Engineer: The target is a YolD-like family protein from Lactobacillus.

Target sequence: MKNSLKKIYHYLFDYDNNKPDGTNQYSSEILTLLTMAMHNQKYVLVTFQDGQSEIGQVNQQLSAQKFILRSTNQKLLHIVDINYLLRVDLA

Starting minibinder: MSIEEFRVSLRKFIKEAKARIYSDKEVKEILRAVLEVFEHEGDGVVEKLPTKPPSPKEKELGENNGVLAIPKNVDPKLYEEIRKALKEAISQ

Computed backbone of the complex, before any changes:
Amino acid sequence: MKNSLKKIYHYLFDYDNNKPDGTNQYSSEILTLLTMAMHNQKYVLVTFQDGQSEIGQVNQQLSAQKFILRSTNQKLLHIVDINYLLRVDLA
Amino acid sequence: MSIEEFRVSLRKFIKEAKARIYSDKEVKEILRAVLEVFEHEGDGVVEKLPTKPPSPKEKELGENNGVLAIPKNVDPKLYEEIRKALKEAISQ
Repeated sequence: MKNSLKKIYHYLFDYDNNKPDGTNQYSSEILTLLTMAMHNQKYVLVTFQDGQSEIGQVNQQLSAQKFILRSTNQKLLHIVDINYLLRVDLA
Repeated sequence: MSIEEFRVSLRKFIKEAKARIYSDKEVKEILRAVLEVFEHEGDGVVEKLPTKPPSPKEKELGENNGVLAIPKNVDPKLYEEIRKALKEAISQ
């Protein structure tokens, strides 16, 4: 699992080296990062299209494109839709 | 806050989620996640629908449409009433 995730992660980012500035991510990259973070219980920084950001752990997937993030204080849940995200970074 | 106020807030949250095209199944899963956190943390749980810039109308109508908040300092009686309300909404 761990080595497979590294290979997938490396492949996606190397394949996307041609992005104009790296500010935007493709929806497929966002989905992959959130899914990986969910399975490995990792924290992510999500950046919305308006530039606001949130840090959270990916608690679960609601549907193909929607996830629940749980904040660092563990009491704030909010739902994100990958179509409204600018980018996701592993924290 | 009273249980009546929480039940009003819960109904408003569900209505808003359906207006933003969350399915009945998705709404139930959202409420299950809130319940799980509430059972673990005991109070102060907040759930938000997708983030977007607030419109002037949303700001005027209140702090956050599409927010479900469980108050802090919930006594054991209110705790059980909130827990029951969440379970009932999930079961509908």

Analyst: Every structure and effect on binding here is a model's prediction, presumably reasonable but not measured.

Engineer: What does Glu26Asn, in the binder's second helix, do?

Analyst: It reduces predicted binding. Glu26 forms a salt bridge with target Lys66 and a hydrogen bond with target Ser63. Asparagine is shorter and uncharged, so it probably cannot serve both partners, and the mutant has no reliable placement on the target.

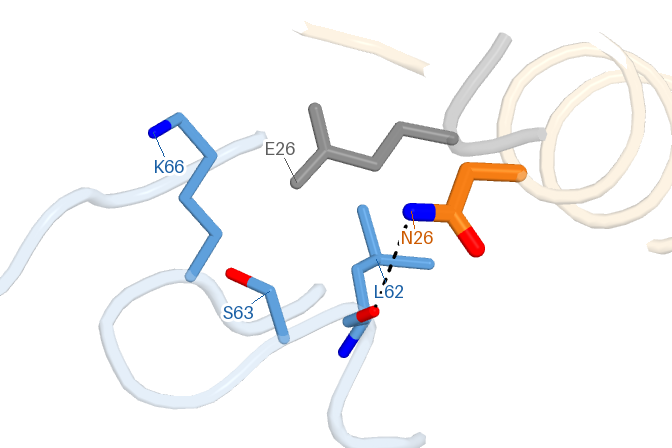
Glu26Asn with target Leu62, Ser63 and Lys66, showing the old side chain in gray, the new in orange and target residues in blue. Only one of the repeated predictions is pictured each time, with dashes for its possible hydrogen bonds; the description keeps to bonds found in a majority of the models.

Engineer: And Gly44Glu, in the loop after that helix?

Analyst: The modelled interaction gets weaker. Gly44 only grazes target Lys75, yet with glutamate the docking becomes uncertain. The contacts don't explain this, though the loop may need glycine's backbone freedom.

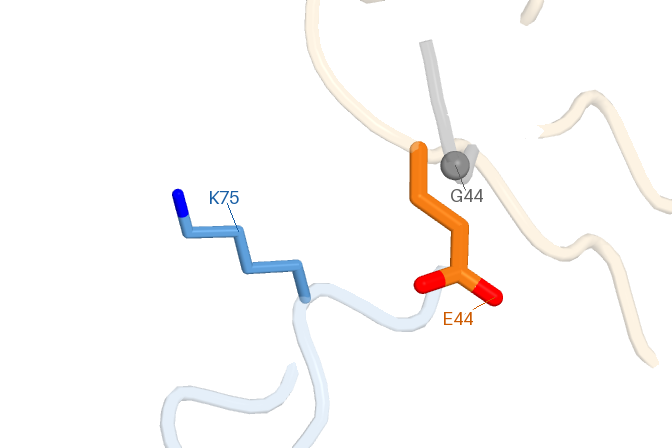
Gly44Glu beside target Lys75.

Engineer: What about Val37Glu, in the second helix?

Analyst: This mutant is a poorer predicted binder. Val37 rests against target Arg70 and Leu77, whereas glutamate gives no convincing complex. Despite the nearby arginine, putting a charge against leucine is probably costly.

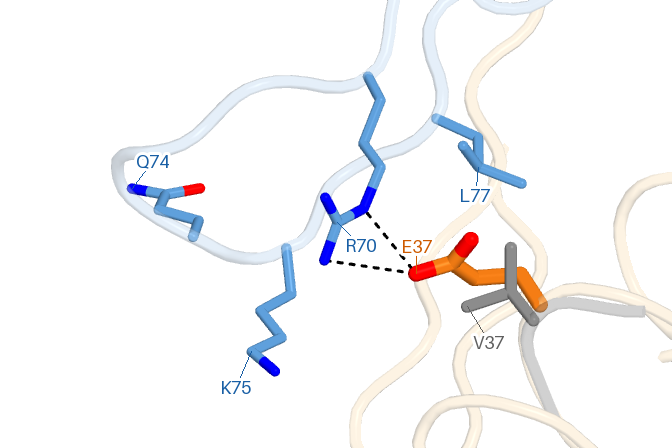
Val37Glu with target Arg70, Gln74, Lys75 and Leu77.

Engineer: How does Glu41Ile fare, one turn along?

Analyst: It is computed to be unfavorable. Glu41 makes a salt bridge with target Arg70 and leans on target Lys75. Isoleucine cannot pair with a charge, which may be why the binder's position becomes doubtful.

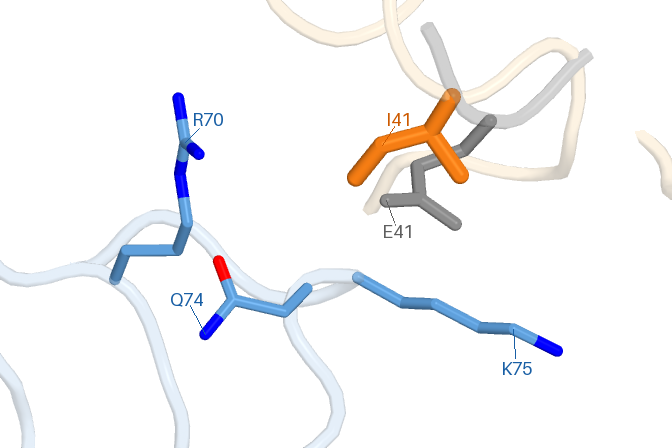
Glu41Ile with target Arg70, Gln74 and Lys75.

Engineer: Leu49Ala, in the binder's first strand?

Analyst: That is predicted to diminish binding. Leu49 only brushes target Ile79, too little to explain why the alanine mutant lacks a dependable pose. Leucine might help support the binder's own strand.

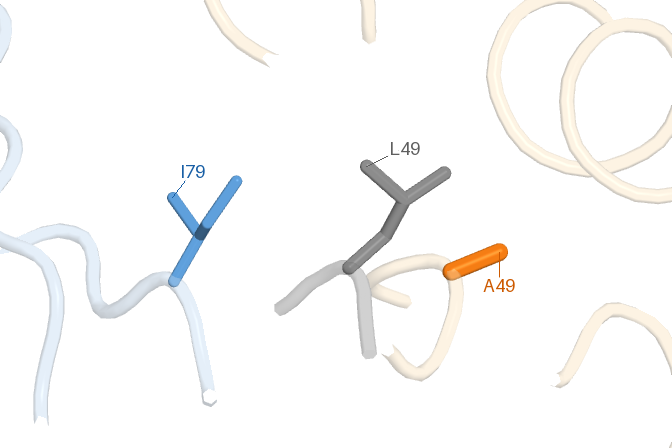
Leu49Ala beside target Ile79.

Engineer: And Pro53Lys, in the loop beyond the strand?

Analyst: Predicted binding is reduced. Pro53 has no consistent target contact, but lysine leaves the complex uncertain. The cause may be indirect, such as a loss of loop stiffness.

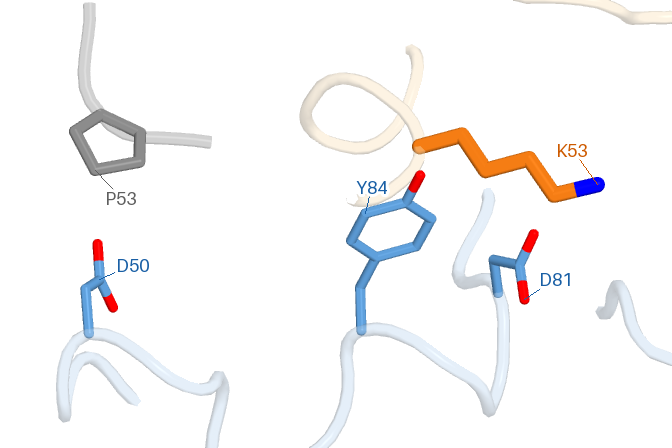
Pro53Lys laid onto the reference pose, with target Asp50, Asp81 and Tyr84.

Engineer: What happens with Pro50His, in the same loop?

Analyst: The modelled interaction gets much stronger, and this mutant becomes the reference. Pro50 touches only target Ile79. His50 nestles against target Phe48, His78, Ile79 and Val80, and makes a backbone hydrogen bond with Ile79. Proline lacks an amide hydrogen, so replacing it plausibly extends the pairing between binder and target strands while the histidine ring covers more surface. Elsewhere, binder Lys48 gains a hydrogen bond to target Gln52, although binder Asp43 and Val46 lose backbone bonds to target Lys75.

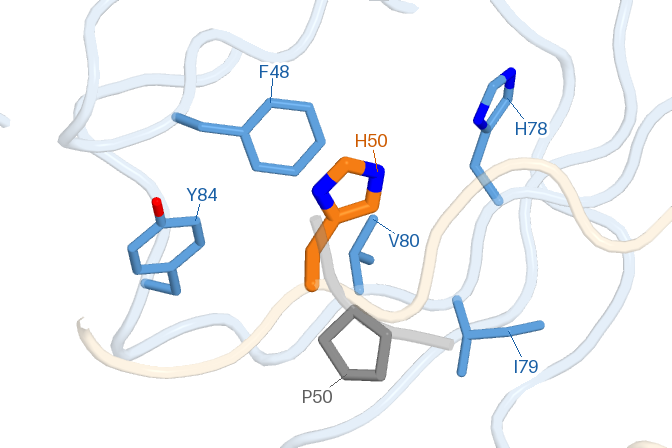
Pro50His with target Phe48, His78, Ile79, Val80 and Tyr84.

Engineer: How about His40Glu, in the second helix?

Analyst: It is a far poorer predicted binder. His40 has no regular partner on the target, so direct contacts don't account for the mutant's unreliable docking. Another negative charge near binder Glu41 and Asp43 could disturb the local structure.

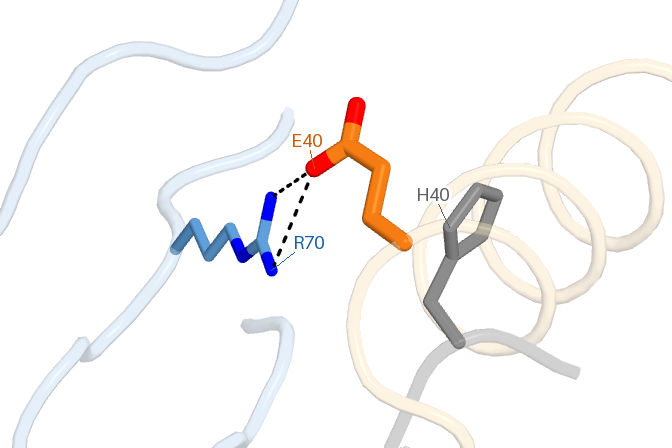
His40Glu beside target Arg70.

Engineer: And Asp43Gly, in the following loop?

Analyst: Predicted binding is sharply reduced. Asp43 lies against target Lys75 and forms a salt bridge with it, while glycine hardly reaches it. Binder Val46 regains its backbone bond to that lysine, but other contacts go, including binder Glu29 against target Leu62. The lost charge and a looser loop may both contribute.

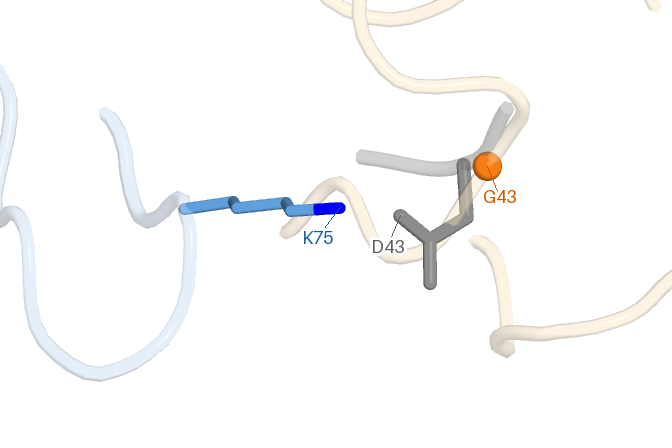
Asp43Gly beside target Lys75.

Engineer: What do Ile30Met and Val37Tyr do together in the second helix?

Analyst: They are computed to be highly unfavorable. Ile30 sits against target Leu62 and Ile79, and Val37 against target Lys75 and Leu77. With both replaced, no trustworthy arrangement emerges. Longer or bulkier side chains may crowd this face, but neither edit can be blamed alone.

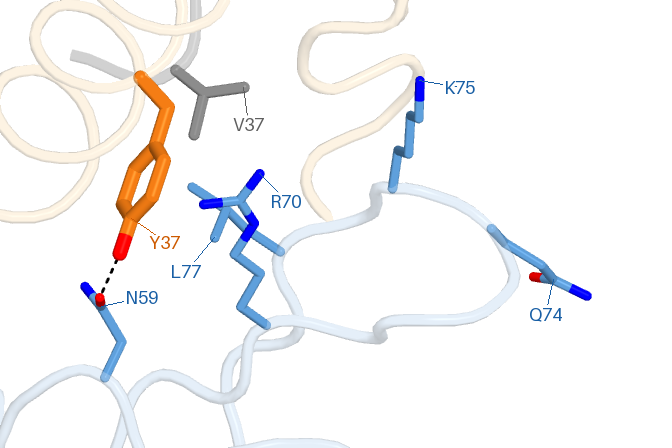
Val37Tyr with target Asn59, Arg70, Gln74, Lys75 and Leu77.

Engineer: Ile21Gly, in the loop before that helix?

Analyst: That is predicted to boost binding greatly, and it joins His50 in the reference. Ile21 has a backbone hydrogen bond to target Lys66, whereas Gly21 has no lasting contact, so the local contacts don't explain the gain. Farther away, binder Glu41, Asp43 and Val46 gain backbone bonds to target Lys75, while Asp43 loses its salt bridge. Perhaps a more flexible loop lets the binder settle differently.

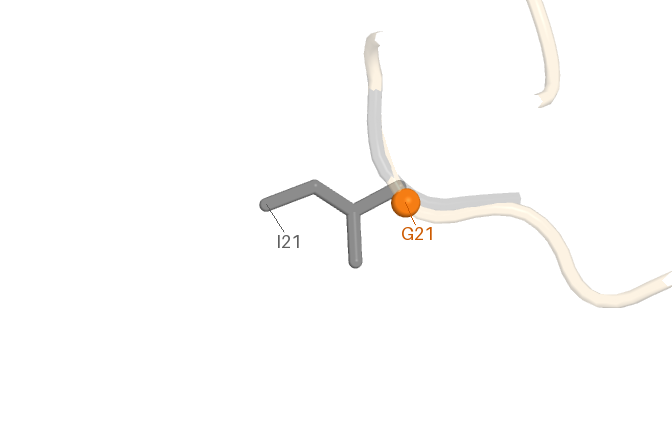
Ile21Gly, with no target residue close enough to be drawn.

Engineer: What about Val46Leu in the strand, with Thr51Met in the loop after it?

Analyst: Predicted binding is essentially unchanged, so the reference stays. The pose shifts: Leu46 touches target Leu76 and Leu77 but lacks valine's backbone bonds to target Lys75 and Leu77. Met51 meets target Ile79, where threonine meets target Tyr84. Binder Glu47 picks up a backbone bond and a salt bridge with target Lys75, so gains and losses seem to cancel.

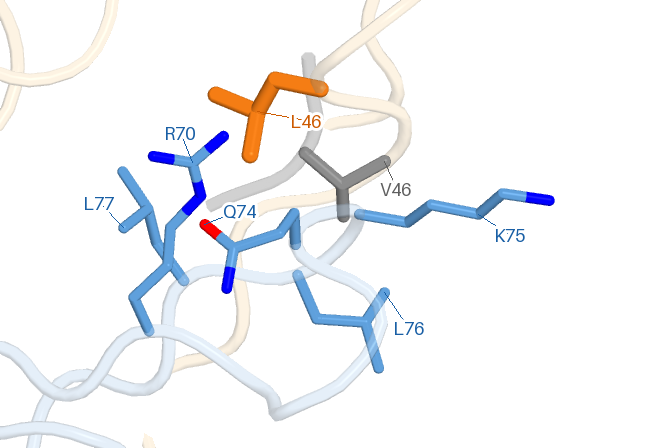
Val46Leu with the old binder laid onto the new pose, near target Arg70, Gln74, Lys75, Leu76 and Leu77.

Engineer: And Leu49Lys, in the strand?

Analyst: The modelled interaction gets much weaker. In this reference Leu49 rests on target Ile79, and lysine leaves the binder without a clear placement. Together with the alanine mutant, this suggests the position needs a sizeable nonpolar side chain.

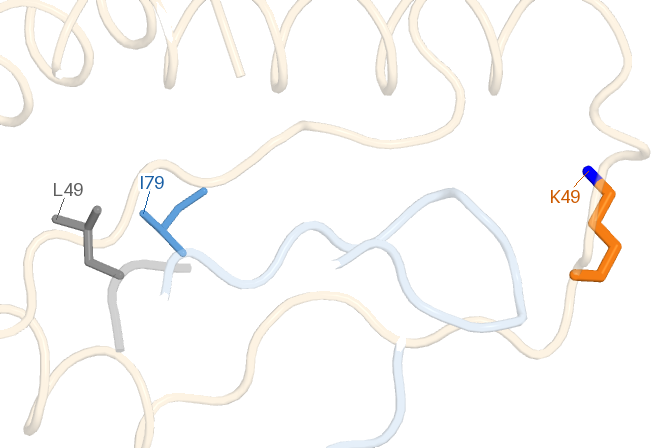
Leu49Lys laid onto the reference pose, beside target Ile79.

Engineer: How does Ile30Phe fare, in the second helix?

Analyst: It makes a much poorer predicted binder. Ile30 spans target Leu62 and Ile79. Phenylalanine keeps Ile79 and reaches target Ile68 and Leu77, but gives up Leu62. Binder Glu29, Glu41 and Glu47 also lose packing contacts. The ring probably wedges the surfaces apart, so shape appears to matter as well as hydrophobicity.

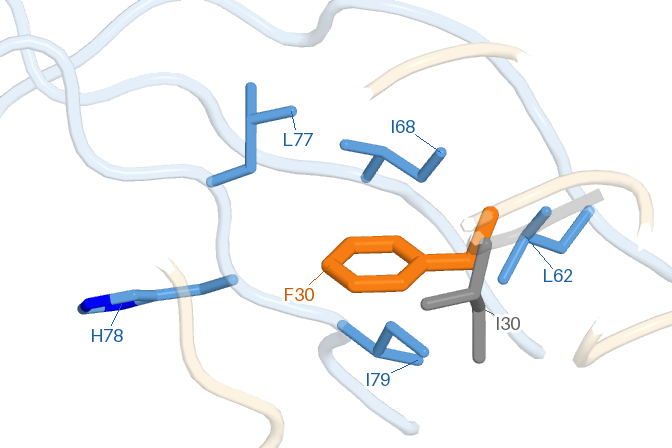
Ile30Phe with target Leu62, Ile68, Leu77, His78 and Ile79.

Engineer: Glu26Asp, in the same helix?

Analyst: Predicted binding is greatly reduced. Glu26 engages target Ser63 and Lys66, and aspartate yields no credible complex. The charge is the same but the side chain is one carbon shorter, which points to reach as a requirement and fits the asparagine mutant too.

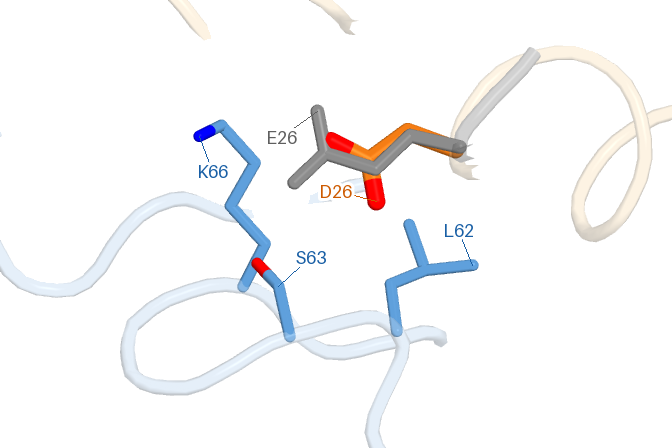
Glu26Asp laid onto the reference pose, with target Leu62, Ser63 and Lys66.

Engineer: What if that helix carries Glu26Ile and Glu41Ala?

Analyst: The pair is computed to be very unfavorable. It removes the charges that pair with target Lys66 and Arg70, and the docking becomes unreliable. Both positions are sensitive to other single edits, but their shares here cannot be separated.

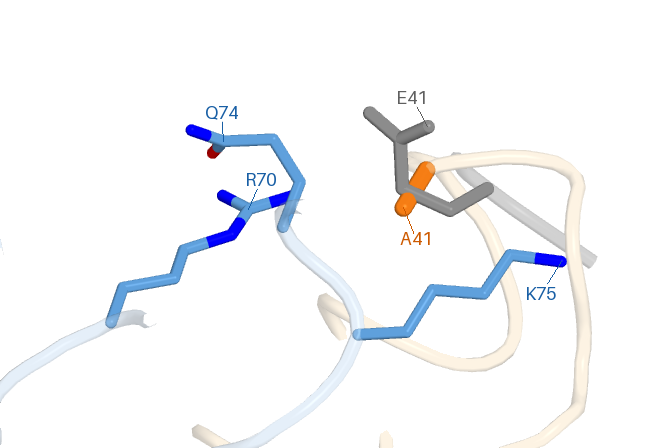
Glu41Ala laid onto the reference pose, with target Arg70, Gln74 and Lys75.

Engineer: And Ala33Gly in the helix, with Val46Ser in the strand?

Analyst: They are predicted to diminish binding severely. Ala33 skims target Gln60, Ile68 and Leu77, while Val46 pairs with the target backbone and covers target Leu76. The mutant's placement is uncertain. Glycine tends to destabilize helices, and serine is less hydrophobic and less suited to strands than valine, so either could be responsible.

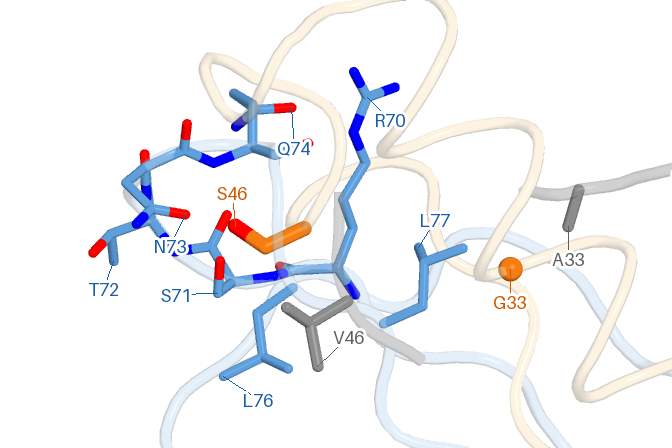
Val46Ser and Ala33Gly laid onto the reference pose, with target Arg70, Ser71, Thr72, Asn73, Gln74, Leu76 and Leu77.

Engineer: What about Glu47Ala in the strand, with Lys52Pro in the loop beyond?

Analyst: Predicted binding is improved, and both edits enter the reference. Glu47 lies against target Leu77 and Ile79, which alanine only brushes, and Pro52 keeps lysine's contact with target Tyr84. Binder Asp43 recovers its salt bridge to target Lys75, though it and binder Glu41 lose backbone bonds there. Removing a charge from a nonpolar patch could help, as could stiffening the loop, but neither edit is seen alone.

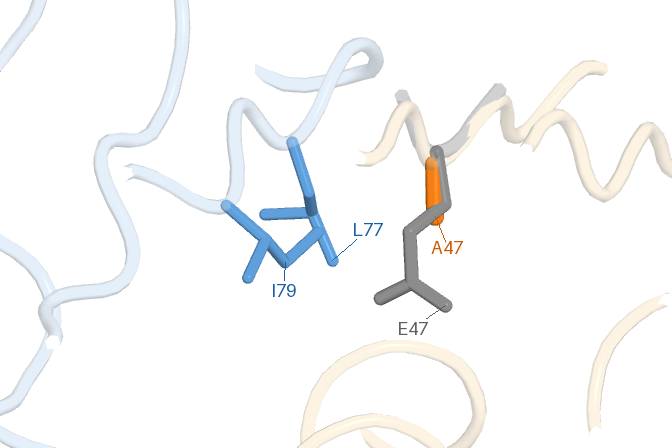
Glu47Ala with target Leu77 and Ile79.

Engineer: And Glu26Asp in the helix, with Ala47Lys in the strand?

Analyst: The modelled interaction gets far weaker. Glu26 holds target Ser63 and Lys66, Ala47 lightly meets target Leu77 and Ile79, and the mutant has no dependable pose. Glu26Asp is damaging alone and may suffice to explain this, leaving the lysine's effect unknown.

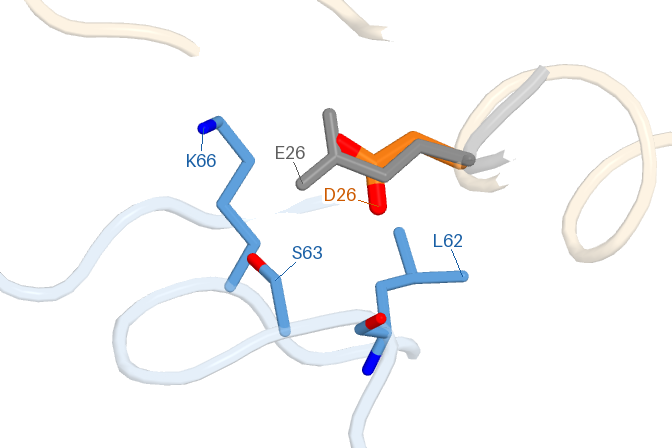
Glu26Asp laid onto the reference pose, near target Leu62, Ser63 and Lys66.

Engineer: Which design comes out best overall?

Analyst: The one carrying Ile21Gly, Glu47Ala, Pro50His and Lys52Pro. It is a far better predicted binder than the start, with a confidently modelled interface.

Its sequence: MSIEEFRVSLRKFIKEAKARGYSDKEVKEILRAVLEVFEHEGDGVVAKLHTPPPSPKEKELGENNGVLAIPKNVDPKLYEEIRKALKEAISQ

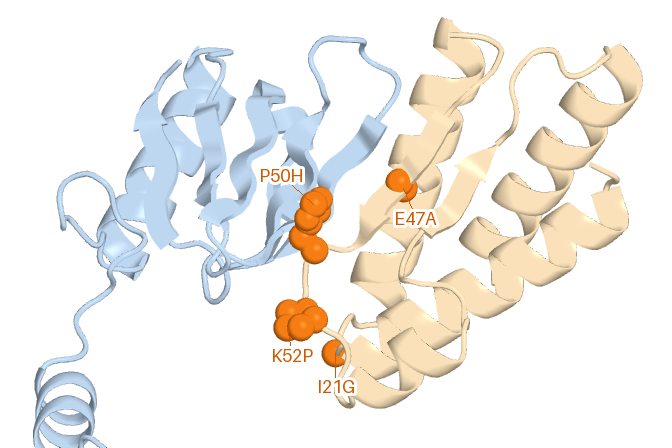
The whole final complex, with the target pale blue, the binder pale orange and side chains that differ from the start as orange spheres.

Engineer: So what does this target want from a binder?

Analyst: The predictions favor a binder strand that pairs with the target backbone at Lys75, Leu77 and Ile79, using binder Val46 and Lys48. Histidine at binder position 50 extends that pairing and covers target Phe48, His78 and Val80. Nonpolar side chains of moderate size, binder Ile30, Val37 and Leu49, suit the patch formed by target Leu62, Leu77 and Ile79. Around it, binder Glu26, Glu41 and Asp43 pair with target Lys66, Arg70 and Lys75, respectively. Binder Tyr22 adds packing against target Lys66 and Ile79, as do binder Thr51 and Pro52 against target Tyr84.

Within the binder, the predictions also favor glycine at 21, Ala47 combined with Pro52, and keeping His40, Gly44 and Pro53 despite their scant contacts. They argue against shortening Glu26, removing the acids at 41 or 43, putting an aromatic ring at 30, placing glutamate at 37, using alanine or lysine at 49, or blocking the backbone hydrogen bond at 50 with proline.